The target is an NlpC/P60 domain-containing protein from the FCB group of bacteria.

Target sequence: MIPTCQGRTHLPDVRLFYILLAGLWLSGCGMKPAPRYTPGSQTQTSTARARMMAVMESYIGVPYVYGGAGRRGIDCSGLVMVVFQQAAGVRLPHRAARLREMGTGVARRKLRFGDLVFFNTSSRESGLHTGIYIGDSRFVHAGVSSGVTISNLDENYFKTRYIGARRLLKR

Starting binder sequence: QKEAKELLEEAGAYNDEGFYYFNKGNGDKAIKEFDKAIELIKKGLELMNLEERKKVLPFLKPAVEQIIKAVEAARQ

Predicted structure:
Amino acid sequence: MIPTCQGRTHLPDVRLFYILLAGLWLSGCGMKPAPRYTPGSQTQTSTARARMMAVMESYIGVPYVYGGAGRRGIDCSGLVMVVFQQAAGVRLPHRAARLREMGTGVARRKLRFGDLVFFNTSSRESGLHTGIYIGDSRFVHAGVSSGVTISNLDENYFKTRYIGARRLLKR
Amino acid sequence: QKEAKELLEEAGAYNDEGFYYFNKGNGDKAIKEFDKAIELIKKGLELMNLEERKKVLPFLKPAVEQIIKAVEAARQ
Repeated sequence: MIPTCQGRTHLPDVRLFYILLAGLWLSGCGMKPAPRYTPGSQTQTSTARARMMAVMESYIGVPYVYGGAGRRGIDCSGLVMVVFQQAAGVRLPHRAARLREMGTGVARRKLRFGDLVFFNTSSRESGLHTGIYIGDSRFVHAGVSSGVTISNLDENYFKTRYIGARRLLKR
Repeated sequence: QKEAKELLEEAGAYNDEGFYYFNKGNGDKAIKEFDKAIELIKKGLELMNLEERKKVLPFLKPAVEQIIKAVEAARQ
């Protein structure tokens, strides 16, 4: 018989959901370290593109944490901030809405490596998601269910929410 | 079907909205957004098989833990 606890029915669903996640976690799912990307060979070290790709690859698999900007957790604008700082020495704000106003606007057809792409992910004014375009309709971003990953602009979710791009790097 | 992935991506938007209101001191709106995020995570997971759940749970756990802490703080 499942016990009924009156105190638990007065709590928000977040606590019950956490208990269920802990149960799923304990059912034999082992913790695995994030895969470490190791480049096969030295690429041209004099190009900002190569440095940016290397930094982005080093963050693949880092989990999503709101307000995060580090290896233990990172959000979408935090990823943009750390990549540009580490690869290009460019200081950027840790806010997607501010990033949306920087640089020059770029038409979808003219996207180049390093352009920031933006998505409206909520009907609310603060629902803005961002990532870094890497070519072939692909972009790197931090997602809540995937961590830092590569996704495609042609996926239905991103395609229908795409609102524009900004170019911050000259070239 | 891509419905589960889309629900989890949408949950991320509600997660961020919740923290937006939480940081502005609007606990009531923060909790409403967080409840929606959790609802969508639950629905997304229900549509996934075991192998799919194993891929996403390590990423979802830190996000849900952060939500729980924020909801508890907002109720103070």

All structures and outcomes here are predictions from computer models, and none has been checked in the lab.

What does E65D do to the starting design? E65, in the binder's third helix, hydrogen bonds to the target's Y18 and packs against it. The mutant outperforms the start in silico and becomes the best design so far. D65 keeps the hydrogen bond but gives up the packing, and some other contacts with the target's F17 and W25 disappear. A shorter acid may hold the bond with less flexibility, though the contacts alone don't explain the gain.

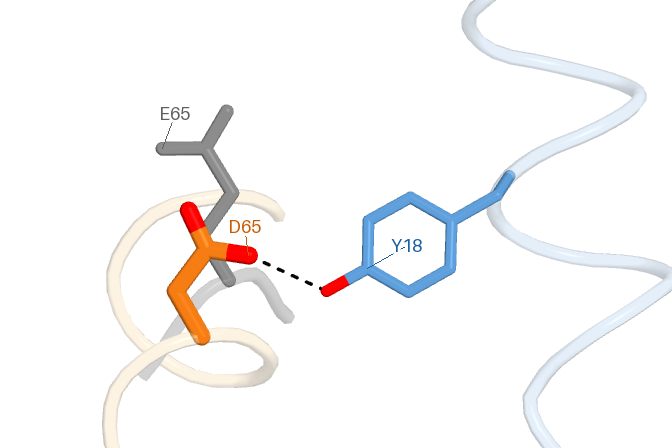
E65D beside the target's Y18, with the old side chain in gray, the new one in orange and target residues in blue. The close-ups each come from a single predicted structure, whose polar contacts are dashed; the description keeps to bonds found in a majority of the models.

How does N23M+Q66T fare? The binder's N23, in the first helix, grazes the target's Y66, while Q66, in the third, packs on that tyrosine and hydrogen bonds to its backbone. Predicted affinity is far lower, and the pair is dropped. The binder shifts, putting M23 against the target's Y18 and T66 against its F17. Threonine may be too short to reach the backbone as glutamine did, but either mutation could be responsible.

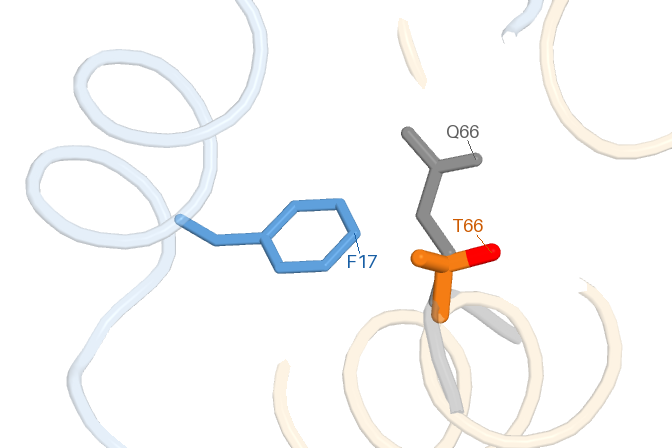
Q66T near the target's F17, with the old binder laid onto the new pose.

What about E9D+I41L? E9, in the first helix, packs on the target's Y157 and makes a backbone hydrogen bond with it. I41, in the second, rests on the target's F17. The pair is expected to hurt binding and is not kept. D9 preserves the glutamate's contacts, whereas L41 has no steady partner on the target. Lost hydrophobic packing is a plausible cause, although the mutations are not tested separately.

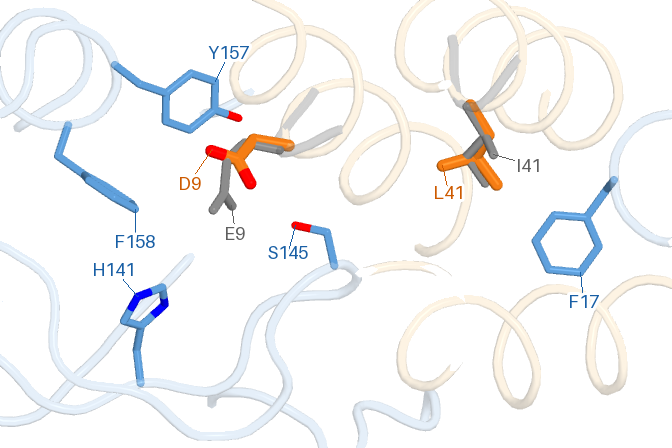
E9D+I41L, with target residues including F17, Y157 and F158.

What happens with F19M? The binder's F19, in the first helix, packs on the target's Y66. The mutant underperforms by a wide margin in silico and is set aside. M19 still touches Y66, and the binder's E9 gains a hydrogen bond to the target's S145. In this setting, a flexible methionine may be a poor substitute for an aromatic ring against the tyrosine.

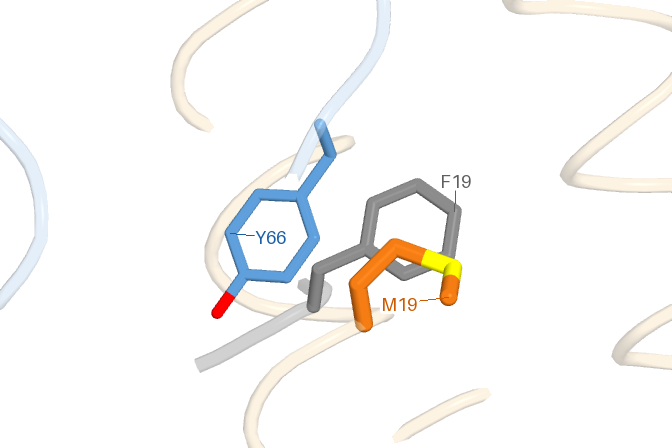
F19M next to the target's Y66.

How does the design respond to E17S? The binder's E17 reaches from the first helix to a target loop, hydrogen bonding to S122 and S126 and packing on R124. Predicted affinity is about the same, so the glutamate stays. Serine retains only the bond to S126, which suggests that the other contacts add little here, perhaps because water competes for such polar groups.

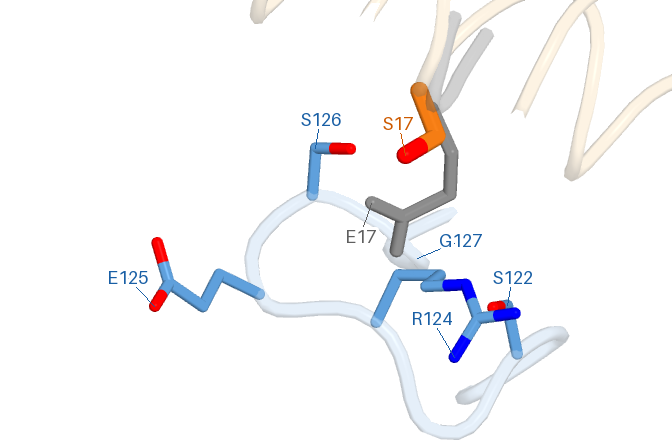
E17S beside the target's S122, R124 and S126.

What comes of F34L+K55E? F34, in the binder's second helix, has no steady contact with the target, and K55, in the third, just brushes the target's S145. The combination is predicted to diminish binding sharply and is discarded. Neither new residue holds on to the target, and the pose shifts. The smaller leucine might disturb the binder's own packing, or the reversed charge might matter, but the contacts don't settle it.

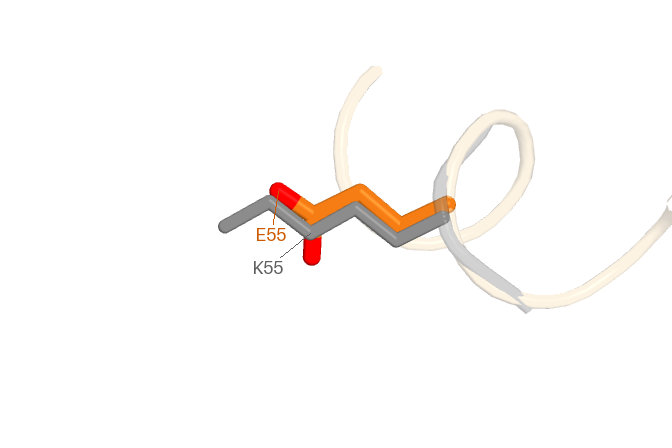
K55E, with no target residue close enough to be drawn.

Where does E9Y+I68E lead? The binder's E9 still packs on the target's Y157 and shares a backbone hydrogen bond with it, while I68, in the third helix, sits on the target's V14. Predicted affinity is higher, and both mutations join E65D in the best design so far. Y9 packs on the target's E155, Y157 and F158 and hydrogen bonds to E155. E68 hydrogen bonds to the target's Y18, and the binder's E10 gains a salt bridge with the target's R161. Tyrosine seems well suited to an aromatic patch with an acidic edge, though the credit belongs to the pair.

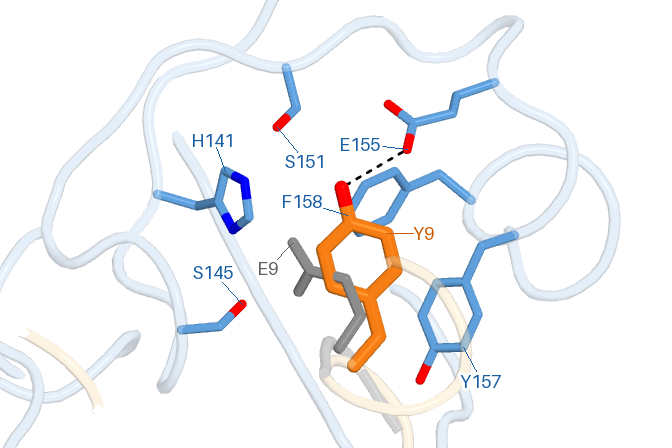
E9Y with nearby target residues, including E155, Y157 and F158.

What is the effect of L45A+A63Y? L45, in the binder's second helix, lightly touches the target's F17, and A63, in the third, skims the target's Y64 and V144. This design falls far behind in silico and is not carried forward. A45 has no stable contact, and Y63 packs on Y64 and V144, but with the binder in a different pose. The original arrangement may have no room for a ring at position 63, although trimming the leucine could also contribute.

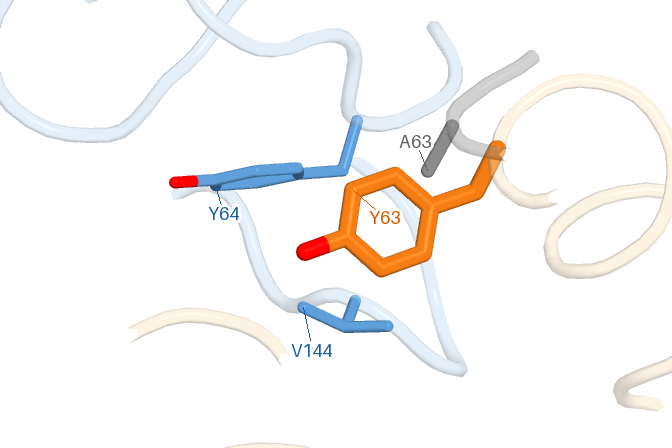
A63Y with the target's Y64 and V144, the old binder laid onto the new pose.

How does Y9K+L57F compare? The binder's Y9 lies against the target's E155, Y157 and F158, hydrogen bonding to E155, and L57, in the third helix, packs on the target's F17 and L20. The pair is expected to hurt binding, so Y9 and L57 remain. K9 still packs on Y157 and F158 and forms a salt bridge with E155, but the binder's K5 loses its own bridge to that glutamate. F57 lies on the target's L21, L24 and W25, and the binder's K61 loses touch with the target's F17 and L21. One salt bridge may simply replace another while the bulkier ring unsettles nearby packing.

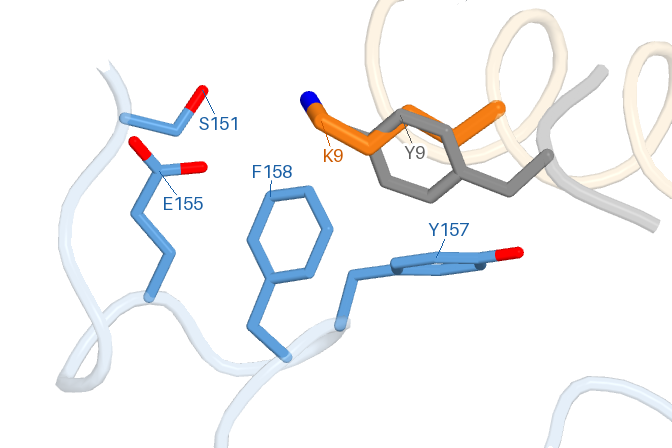
Y9K near the target's E155, Y157 and F158.

And I31L? I31, in the binder's second helix, makes no lasting contact with the target. Predicted binding is essentially unchanged, and the mutation is not adopted. L31 does pack on the target's C5, R8 and L11. These lie in a loop near the start of the chain, which may be too mobile for the added contact to be worth much.

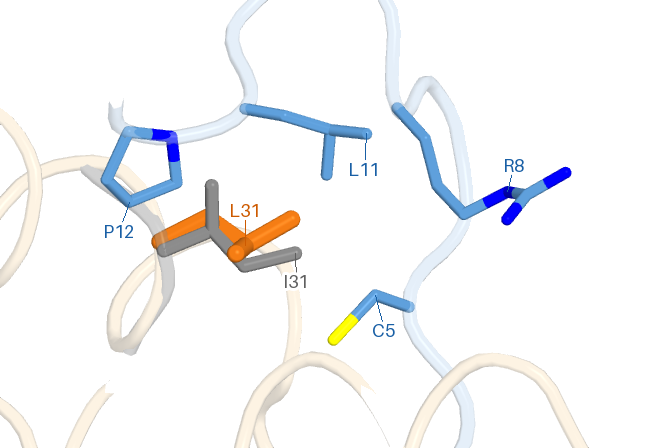
I31L with the target's C5, R8, L11 and P12, the old binder laid onto the new pose.

What does L45I do? The binder's L45 makes only glancing contact with the target's F17. The mutant performs about equally in silico, and leucine is retained. I45 has no steady target contact. Elsewhere, the binder's N15 gains packing on the target's V144, while some contacts with the target's P12, F17 and L20 fade. Position 45 appears to be peripheral, at least when it holds a hydrophobic residue of this size.

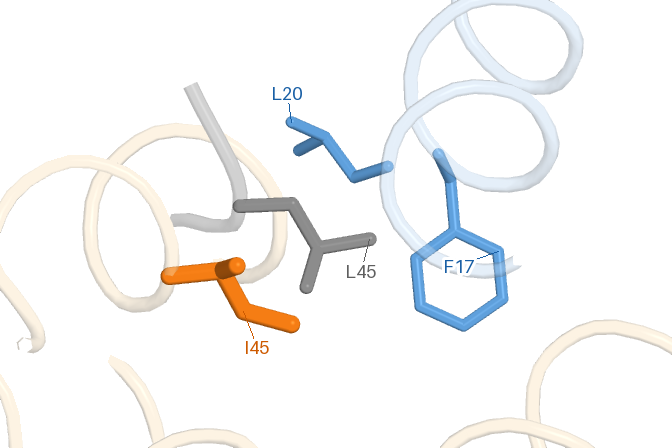
L45I near the target's F17 and L20.

How does N15F+F19M turn out? Both positions are in the binder's first helix, where N15 grazes the target's Y64, Y66 and V144, and F19 packs on Y66. Together the mutations are predicted to boost binding, and both enter the best design so far. F15 packs on both tyrosines, and M19 stays on Y66, although the binder's Y9 and I38 lose some packing.

F19M alone was strongly unfavorable, so context matters. Perhaps F15 now supplies the ring that this patch favors, with methionine fitting in beside it. That remains an inference, because N15F is never tested alone and the design has also acquired E9Y+I68E since that earlier round.

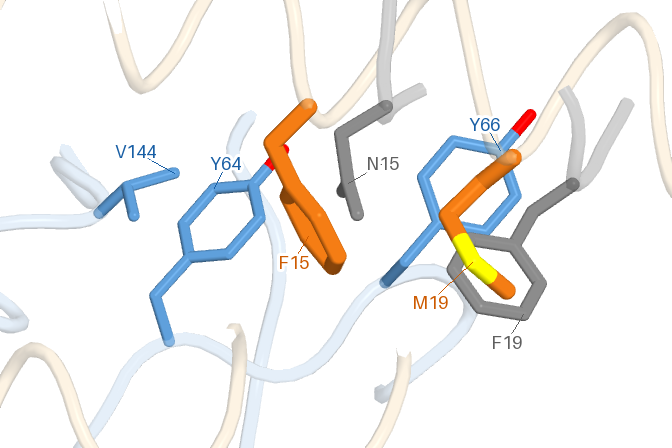
N15F+F19M with the target's Y64, Y66 and V144.

What happens with the charge reversal E68K? The binder's E68 hydrogen bonds to the target's Y18. Predicted affinity hardly moves, and E68 stays. K68 only brushes Y18, while the binder's Y9 regains packing on the target's E155. The hydrogen bond from position 68 therefore looks dispensable. This hints that Y9 mattered more in E9Y+I68E, although removing the isoleucine could also have helped.

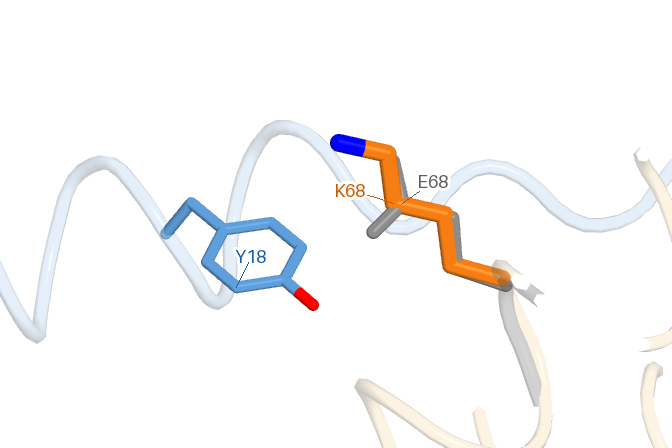
E68K beside the target's Y18.

What about A63E? The binder's A63 sits just at the edge of contact with the target's V144. The mutation is expected to hurt binding badly and is left out. E63 packs on V144 and hydrogen bonds to the target's S145, and a few other contacts appear. However, the binder's L8 and F59 stop packing on S145, and its L60 leaves V144. As with tyrosine at this position, a larger side chain probably crowds a close fit, and here it also brings a charge next to nonpolar groups.

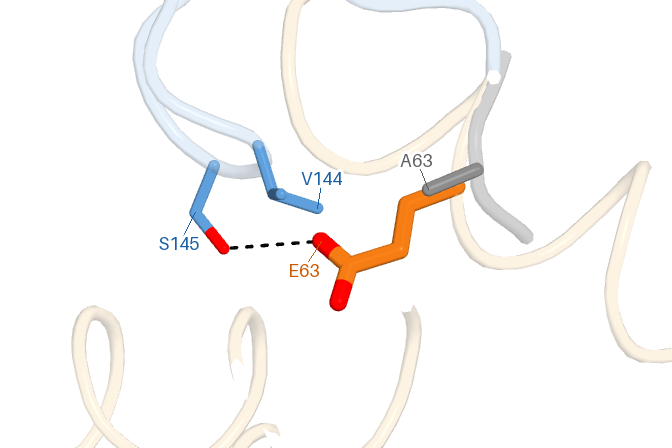
A63E with the target's V144 and S145.

How does K54R fare? K54, in the binder's third helix, packs on the target's L24. The two designs are about level in silico, so the lysine is kept. R54 packs on the same leucine, probably because both side chains offer a similar hydrocarbon stem ending in a positive charge.

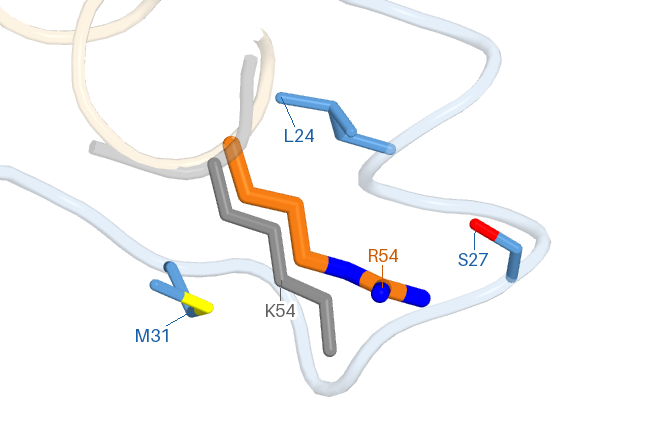
K54R near the target's L24, S27 and M31.

What does V56A+R75K bring? Both positions are in the binder's third helix, with V56 lightly touching the target's S145 and R75 packing on the target's C5 and L11. Predicted affinity is much lower, and the pair is not kept. The binder can no longer be placed reliably on the target, so there are no new contacts to interpret and no way to tell which mutation matters.

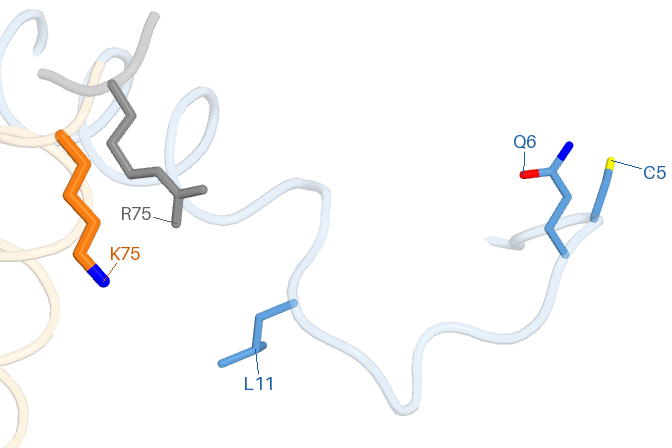
R75K with the target's C5, Q6 and L11.

The best design overall is the one reached with N15F+F19M. It carries E9Y+N15F+F19M+E65D+I68E, far outperforms the start in silico and has a confidently predicted interface.

Final binder sequence: QKEAKELLYEAGAYFDEGMYYFNKGNGDKAIKEFDKAIELIKKGLELMNLEERKKVLPFLKPAVDQIEKAVEAARQ

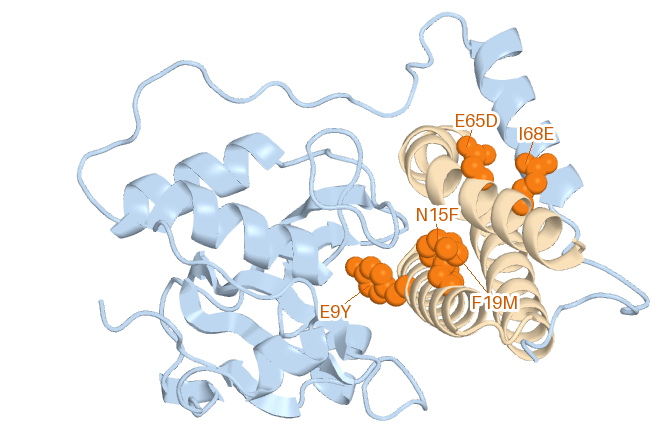
The final complex, with the target in pale blue, the binder in pale orange and side chains that differ from the start as orange spheres.

For this target, the predictions favor a first helix that brings rings to the target's aromatic patches. Tyrosine at binder position 9 meets the target's Y157 and F158, flanked by salt bridges from the binder's K5 and E10 to the target's E155 and R161. Phenylalanine at 15 covers the target's Y64 and Y66, supported by methionine at 19 and a hydrogen bond from the binder's D16 to Y64.

The third helix supplies most of the remaining packing. The binder's L57, K61 and V64 line the target helix bearing F17 and L21, while its F59 and L60 settle around the target's V144 to G147. Apart from L57, these are never mutated, so their importance is inferred from contacts. The models also favor a short acid at 65 for the target's Y18, and the best design retains glutamine at 66 to reach the backbone of the target's Y66.

Binder positions 17, 31, 45, 54 and 68 each tolerate a substitution with little predicted effect. The predictions argue against a large or charged residue in place of A63, and against removing the ring at 19 without one at 15. They also suggest caution with the binder's F34, K55, V56 and R75, whose replacement in pairs is costly despite their limited contact with the target.